Interviewer: What surface of the target does the binder cover?

Designer: A mostly helical patch on a Pol polyprotein sequence from Plakobranchus ocellatus, where nonpolar side chains lie among asparagines and charged residues. The 72-residue minibinder covers it with its first two helices.

Interviewer: Here is the target: MAHADFRPPDYLSLQGNVAENWKSWYQQFQNFLTAKEADHKPDTVKIAMLLNCLGPESLERYNNFEFTGEEDRTSYATVIQKFERHYLGMKRTVFSRYQFWTCVKEEGRPF

And the starting binder: SDEESDDDRERRRNERMFAVIRGIVKPLIDYYKKIDSEEDKADTLELARGFAPFLPEEMRPQKESMIEAMAS

A model of the two together, with the target as the first chain:
Amino acid sequence: MAHADFRPPDYLSLQGNVAENWKSWYQQFQNFLTAKEADHKPDTVKIAMLLNCLGPESLERYNNFEFTGEEDRTSYATVIQKFERHYLGMKRTVFSRYQFWTCVKEEGRPF
Amino acid sequence: SDEESDDDRERRRNERMFAVIRGIVKPLIDYYKKIDSEEDKADTLELARGFAPFLPEEMRPQKESMIEAMAS
Repeated sequence: MAHADFRPPDYLSLQGNVAENWKSWYQQFQNFLTAKEADHKPDTVKIAMLLNCLGPESLERYNNFEFTGEEDRTSYATVIQKFERHYLGMKRTVFSRYQFWTCVKEEGRPF
Repeated sequence: SDEESDDDRERRRNERMFAVIRGIVKPLIDYYKKIDSEEDKADTLELARGFAPFLPEEMRPQKESMIEAMAS
């Protein structure tokens, strides 16, 4: 297991609770960057590492992101923010269905 | 809307994906040529090659061109 620190994270899963998947995945990716001593590499290299590790479904999402004239597509922080806003905004469909049976918390959205 | 067929929409998606991949890979080629570490060069090359499979087949000549630039 000594070499596990240099393995990239698995692709981000878009199944289930995507917001929680993102939080866990991103922590693993940050650990991977640190293990590869890549934190100080150019943003464009870190963006490439991010997109490669995220997988094809997220690359397709990246293809659809719009960057305004104030937003820098070559900024790693900006690209992270785009993914974070997108994936943290998703809601879990299965939990919403259970509100009919379990008296949903006020935070839930009924269907 | 009906202004654009499904074939036209896919063509635009493919062209945008190629532009996106080119924008990712070109900086990697530049970085590869500047660094000296054999391990970092190998990692950078592998990273760049990892994007080639996502290009549509009709853009295969451009995909092979990008890979050859890294090998030179």

How much of this is measured?

Designer: None of it. However plausible, the structures and binding effects are only computed predictions.

Interviewer: The first trial changes the binder's Glu39 to Lys and Gly50 to Ser. Would that variant be preferred over the start?

Designer: Yes, it is predicted to bind better. In the second helix, Ser50 hydrogen-bonds to the target's Asn52, which glycine only grazes. Glu39 has no lasting contact, while Lys39 sits near the target's like-charged Lys36, hardly an obvious benefit. Neither mutation can be credited alone, and both enter the parent sequence, the best design so far.

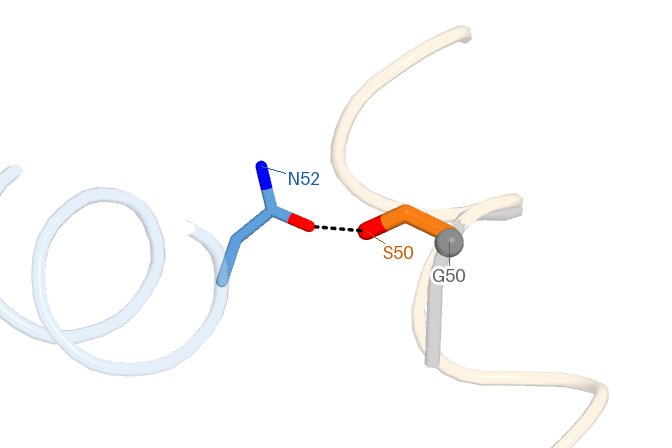
Gly50 to Ser beside the target's Asn52, with the old side chain gray, the new one orange and target residues blue. Here and below, any dashes link polar atoms that lie close in one sampled model; the text goes by what most predictions agree on, which may be fewer bonds.

Interviewer: With Val20 to Leu and Pro27 to Ile, is binding stronger or weaker?

Designer: Stronger, by prediction, and both are carried forward. Leu20 keeps valine's contacts with the target's Tyr62 and Asn63 and also reaches its Leu59. Ile27 rests on the target's Thr44, as proline does. Longer reach may help, as may removing a proline from the first helix.

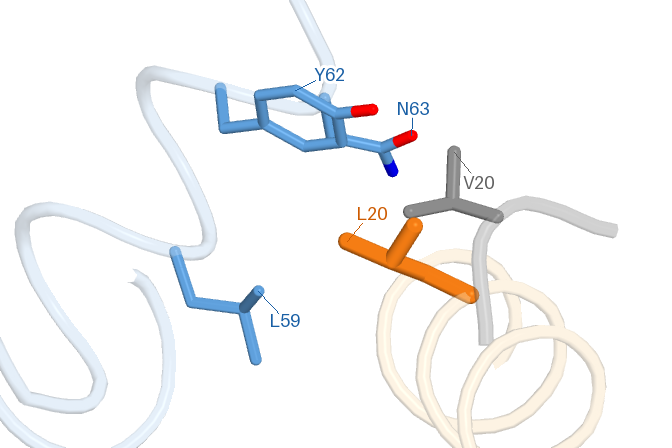
Val20 to Leu, with the target's Leu59, Tyr62 and Asn63.

Interviewer: Tell me plainly, do Gly23 to Asn and Ala42 to Glu help or harm?

Designer: Neither, really, in the prediction. These positions, in the first and second helices, make no steady contact with the target before or after. The parent sequence stays.

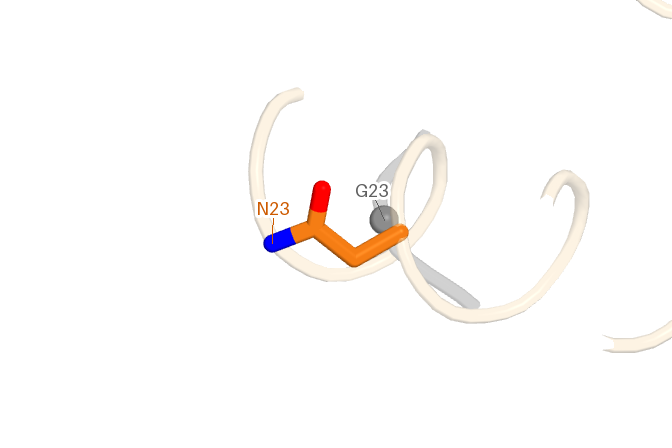
Gly23 to Asn, with no target residue near enough to draw.

Interviewer: Do Glu4 to Asp and Ser50 to Gly undermine what the parent sequence does well?

Designer: No, predicted binding keeps pace. Loop position 4 stays out of contact, and Gly50 hydrogen-bonds to the target's Asn52 through the backbone. The serine hydroxyl therefore seems dispensable, although the parent sequence is left unchanged.

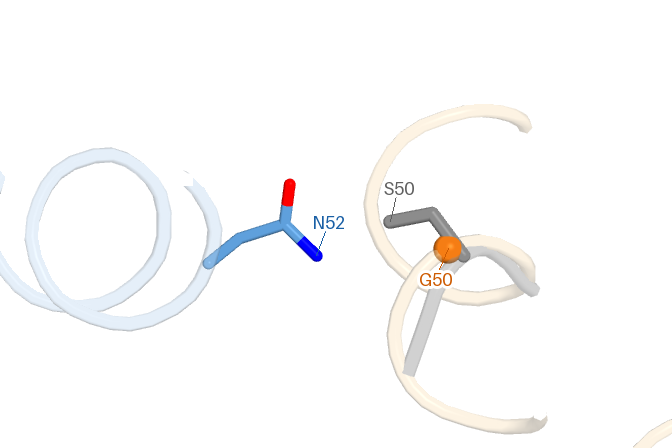
Ser50 to Gly beside the target's Asn52.

Interviewer: Suppose Arg13 to Thr and Leu20 to Trp are introduced. What happens?

Designer: Binding is predicted to weaken greatly, so both are dropped. In the first helix, Arg13 forms a salt bridge with the target's Glu60, whereas threonine merely brushes its Asn63. Trp20 trades the target's Leu59 for its Leu51 and hydrogen-bonds to its Asn63. The lost charge pair, the bulky ring or both could be responsible.

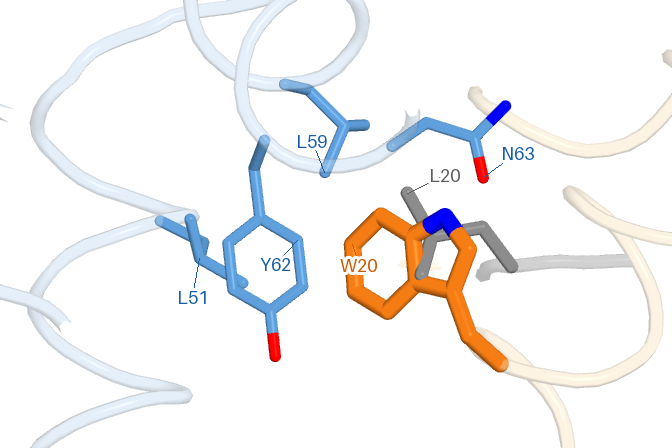
Leu20 to Trp among the target's Leu51, Leu59, Tyr62 and Asn63.

Interviewer: In which direction does Asp40 to Glu push binding?

Designer: Nowhere; computed binding stays put. Either acid forms a salt bridge from the second helix to the target's Lys41, so the pairing apparently tolerates the extra length. Asp40 remains.

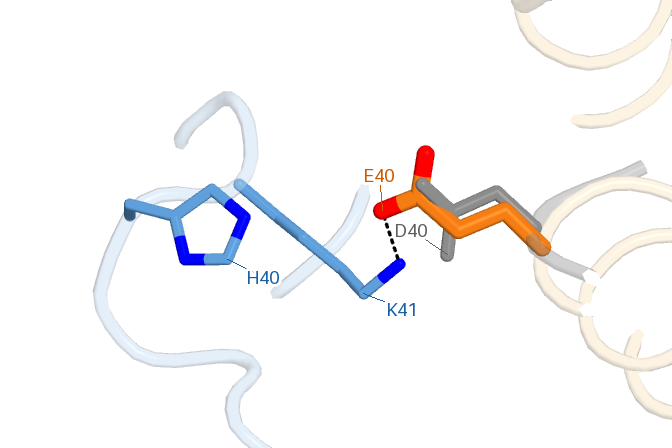
Asp40 to Glu, with the target's His40 and Lys41.

Interviewer: Would an Arg16 to Gln variant be preferred over the parent sequence?

Designer: No, neither is predicted to bind better. From the first helix, both side chains only skim the target's Asn63, which suggests that the charge contributes little. Arginine stays.

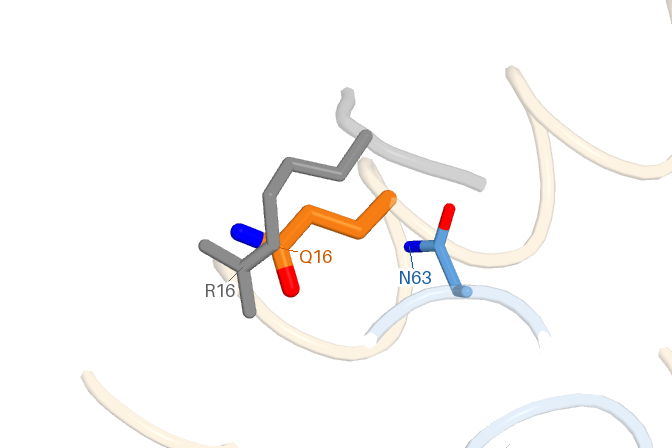
Arg16 to Gln near the target's Asn63.

Interviewer: Pick the word for binding after Arg13 to Lys: stronger or weaker?

Designer: Neither; it is modelled as about equal, and Arg13 stays. Lysine preserves both the packing and the salt bridge with the target's Glu60, so either long, positive side chain seems to serve.

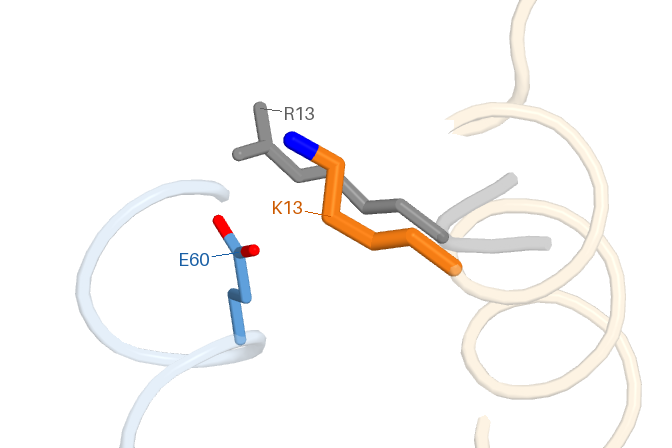
Arg13 to Lys beside the target's Glu60.

Interviewer: Do Arg16 to Gln and Phe51 to Tyr together help or harm?

Designer: They harm predicted binding and are discarded. Gln16 again just skims the target and is neutral alone, which points to Tyr51. In the second helix, Phe51 lies against the target's Leu51 and Asn52. Tyrosine loses that leucine and hydrogen-bonds to the target's backbone at Ala48 and Asn52. Those bonds may not repay the cost of burying a hydroxyl and shifting the ring.

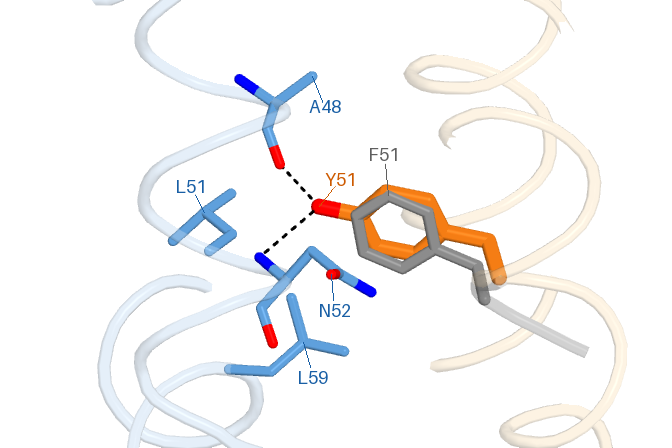
Phe51 to Tyr, with the target's Ala48, Leu51, Asn52 and Leu59.

Interviewer: Does Tyr31 to Trp undermine the parent sequence?

Designer: No, it holds level in the prediction. Either ring on the first helix covers the target's Pro42 and Val45, and the larger one finds no new partner. Tyr31 is retained.

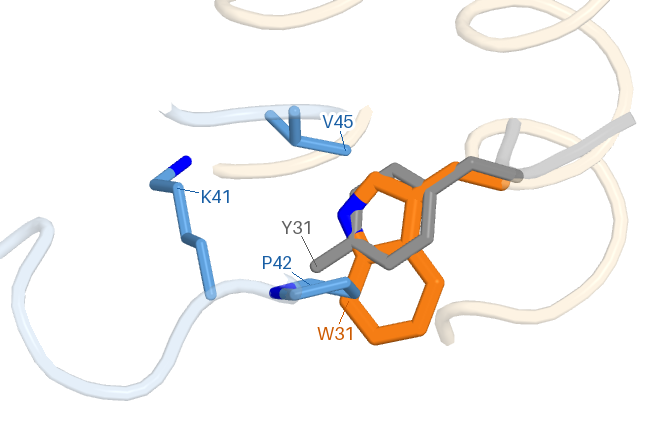
Tyr31 to Trp, with the target's Lys41, Pro42 and Val45.

Interviewer: What would happen with Leu20 to Lys and Ile27 to Val?

Designer: Little change is expected, and neither is adopted. Lys20 loses the target's Tyr62 but still lies against its Leu59 and Asn63, perhaps because lysine's hydrocarbon stem can stand in for leucine. Val27 keeps isoleucine's contact with the target's Thr44.

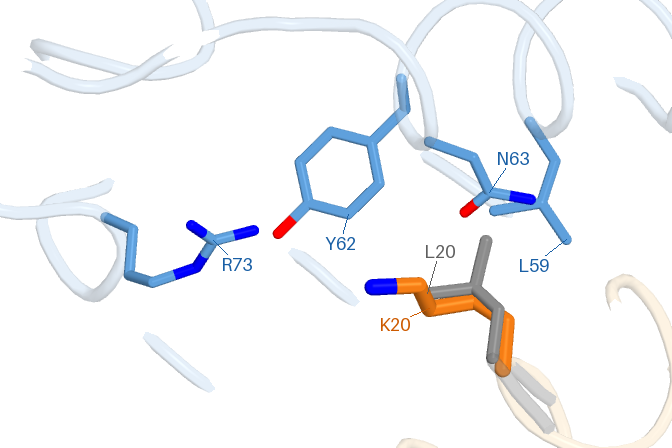
Leu20 to Lys, with the target's Leu59, Tyr62, Asn63 and Arg73.

Interviewer: Which way do Leu20 to Asn and Leu47 to Met push binding?

Designer: Downward, by prediction, so the parent sequence stands. Asn20 hydrogen-bonds to the target's Asn63 but gives up leucine's packing. In the second helix, Met47 keeps the target's Met49 and Asn52 but loses its Ala48, and the binder's Leu28 comes off the target's Val45. Thinner nonpolar contact is a plausible cause, though neither mutation is isolated.

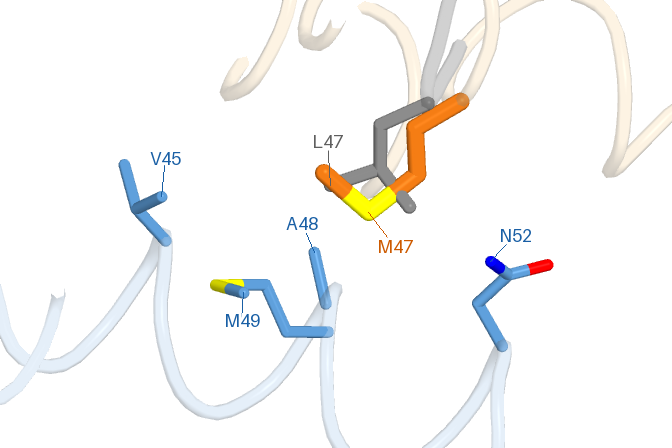
Leu47 to Met, with the target's Val45, Ala48, Met49 and Asn52.

Interviewer: Would Ile21 to Thr be preferred for engaging the target?

Designer: No, the two are predicted to bind similarly, and Ile21 stays. Isoleucine rests on the target's Leu59, which threonine hardly reaches. The binder's Ile24, nearby on the first helix, picks up that leucine and may compensate.

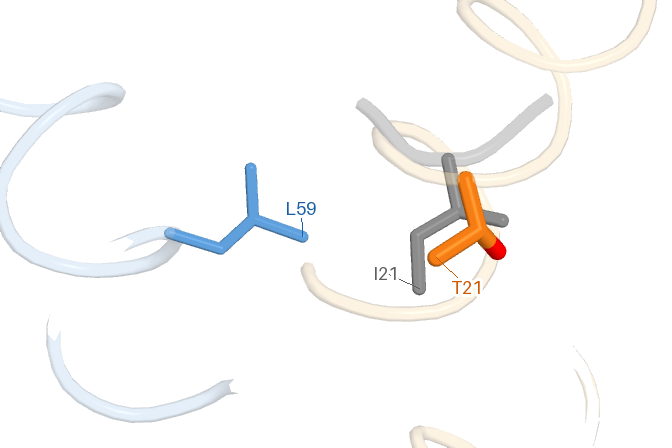
Ile21 to Thr beside the target's Leu59.

Interviewer: And Lys63 to His: stronger or weaker?

Designer: Stronger, as modelled, so it joins the parent sequence. This position is in the binder's third helix, where neither residue steadily touches the target. Elsewhere, the binder's Met17 gains the target's Pro56, and the target's Leu59 exchanges the binder's Ile21 for its Ile24. The binder's Leu20 also loses the target's Tyr62. These shifts don't clearly explain the gain.

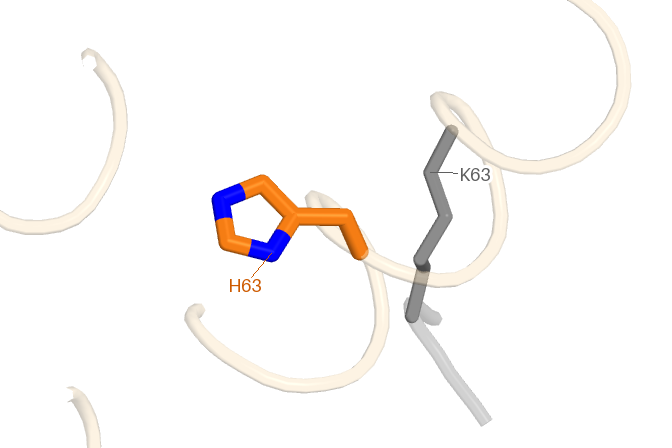
Lys63 to His, with no target residue close enough to show.

Interviewer: Do Arg9 to Glu and Leu20 to Val help or harm?

Designer: Neither, according to the prediction, so they are not kept. Position 9, in the first helix, has no regular partner with either charge. Val20 touches the target's Leu59 and Asn63 just as leucine does, so leucine's extra reach appears unnecessary here.

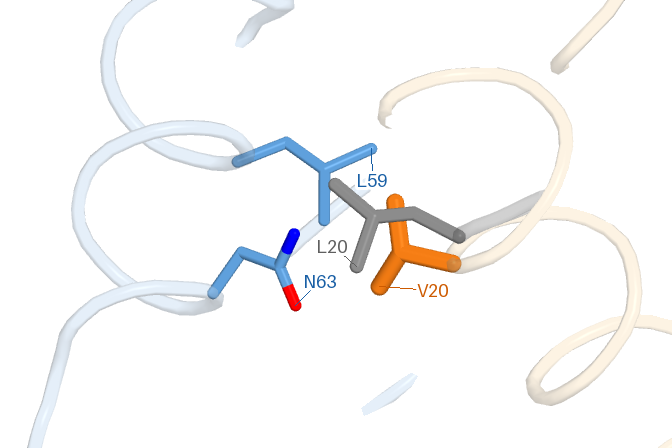
Leu20 to Val, with the target's Leu59 and Asn63.

Interviewer: Does Phe54 to Tyr undermine what is already there?

Designer: No, computed binding keeps pace. From the second helix, both rings cover the target's Tyr11, Asn52, Gly55, Pro56 and Leu59. Tyrosine adds hydrogen bonds to the target's backbone at Leu51, Asn52 and Gly55, but these may only replace bonds to water. Phe54 stays.

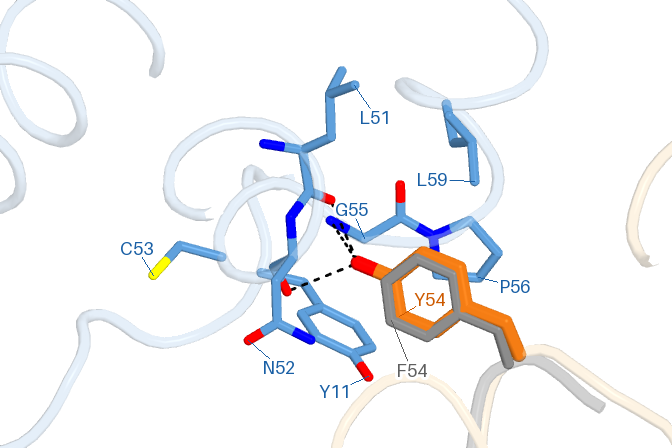
Phe54 to Tyr, with target residues including Tyr11, Asn52, Gly55, Pro56 and Leu59.

Interviewer: Suppose the binder takes Asp40 to Glu and Ser50 to Lys. What follows?

Designer: Probably little change in predicted binding, so the parent sequence holds. Glu40 maintains the salt bridge to the target's Lys41. Lys50 loses serine's side-chain hydrogen bond to the target's Asn52 but keeps the backbone bond, again suggesting that the hydroxyl is optional.

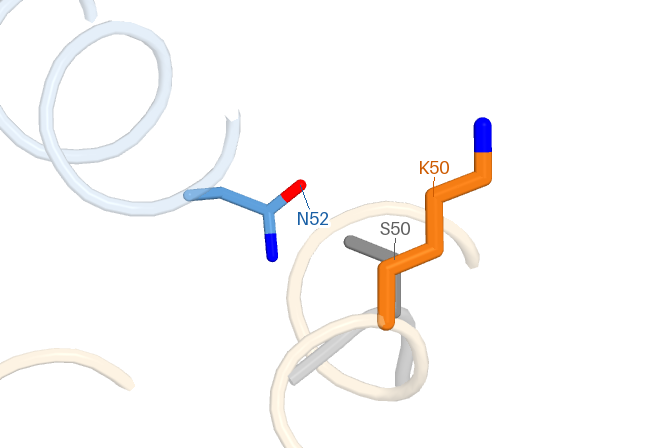
Ser50 to Lys beside the target's Asn52.

Interviewer: In which direction do Ile24 to Phe and Phe51 to Leu move binding?

Designer: Sharply downward in the prediction, and neither is kept. Ile24 sits on the target's Ala48 and Leu59; phenylalanine leaves that leucine and adds the target's Ile47, Leu51 and Tyr62. The smaller residue at binder position 51 loses the target's Leu51, and the binder's Ser50 loses its backbone bond to the target's Asn52. Moving the ring between helices may spoil the fit, but the two effects can't be separated.

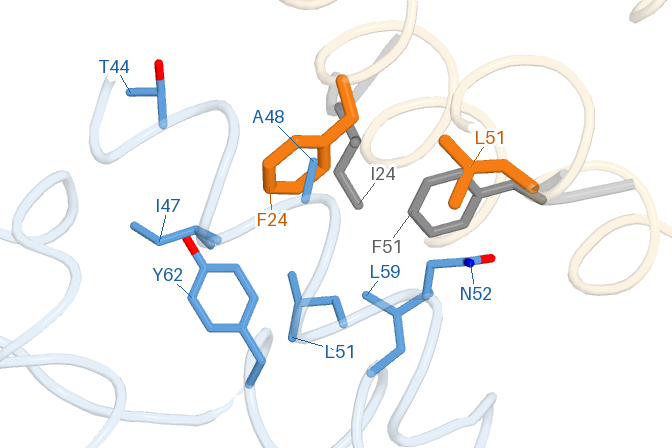
Ile24 to Phe and Phe51 to Leu, with target residues including Ile47, Ala48, Leu51, Asn52, Leu59 and Tyr62.

Interviewer: Which design is best overall?

Designer: The one combining Val20 to Leu, Pro27 to Ile, Glu39 to Lys, Gly50 to Ser and Lys63 to His. It is predicted to bind far better than the start, with a confidently modelled interface.

Its sequence is: SDEESDDDRERRRNERMFALIRGIVKILIDYYKKIDSEKDKADTLELARSFAPFLPEEMRPQHESMIEAMAS

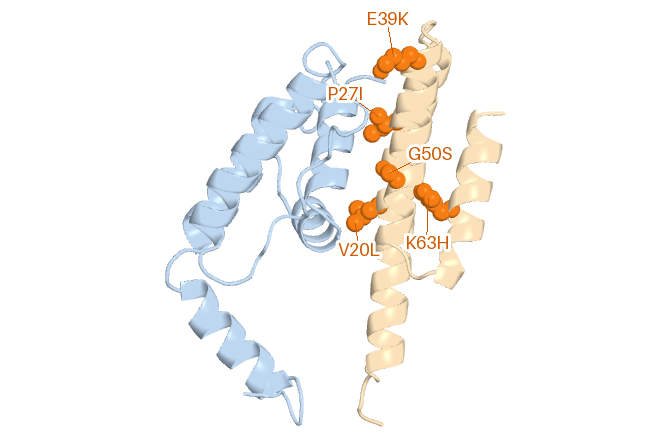
The final complex, with the target pale blue, the binder pale orange and side chains that differ from the start as orange spheres.

Interviewer: So what does this target want from a binder?

Designer: The predictions favor a closely fitting nonpolar face on two helices. On the binder's first helix, Met17, Leu20, Ile24, Leu28 and Tyr31 cover the target from Pro42 and Val45 across to Leu59 and Asn63. On its second, Leu47, Phe51 and Phe54 surround the target's Asn52, which also hydrogen-bonds with binder position 50. At the edges, the favored designs keep a positive residue at 13 for the target's Glu60 and an acid at 40 for its Lys41.

There is some latitude in the binder. Position 20 accepts leucine, valine or lysine, 31 takes tyrosine or tryptophan, 54 takes phenylalanine or tyrosine, and 50 tolerates glycine or lysine. The predictions favor keeping phenylalanine at 51 and disfavor the pairs Thr13 with Trp20, Asn20 with Met47, and Phe24 with Leu51. Above all, they argue against adding bulk or hydrogen bonds at the expense of existing nonpolar packing.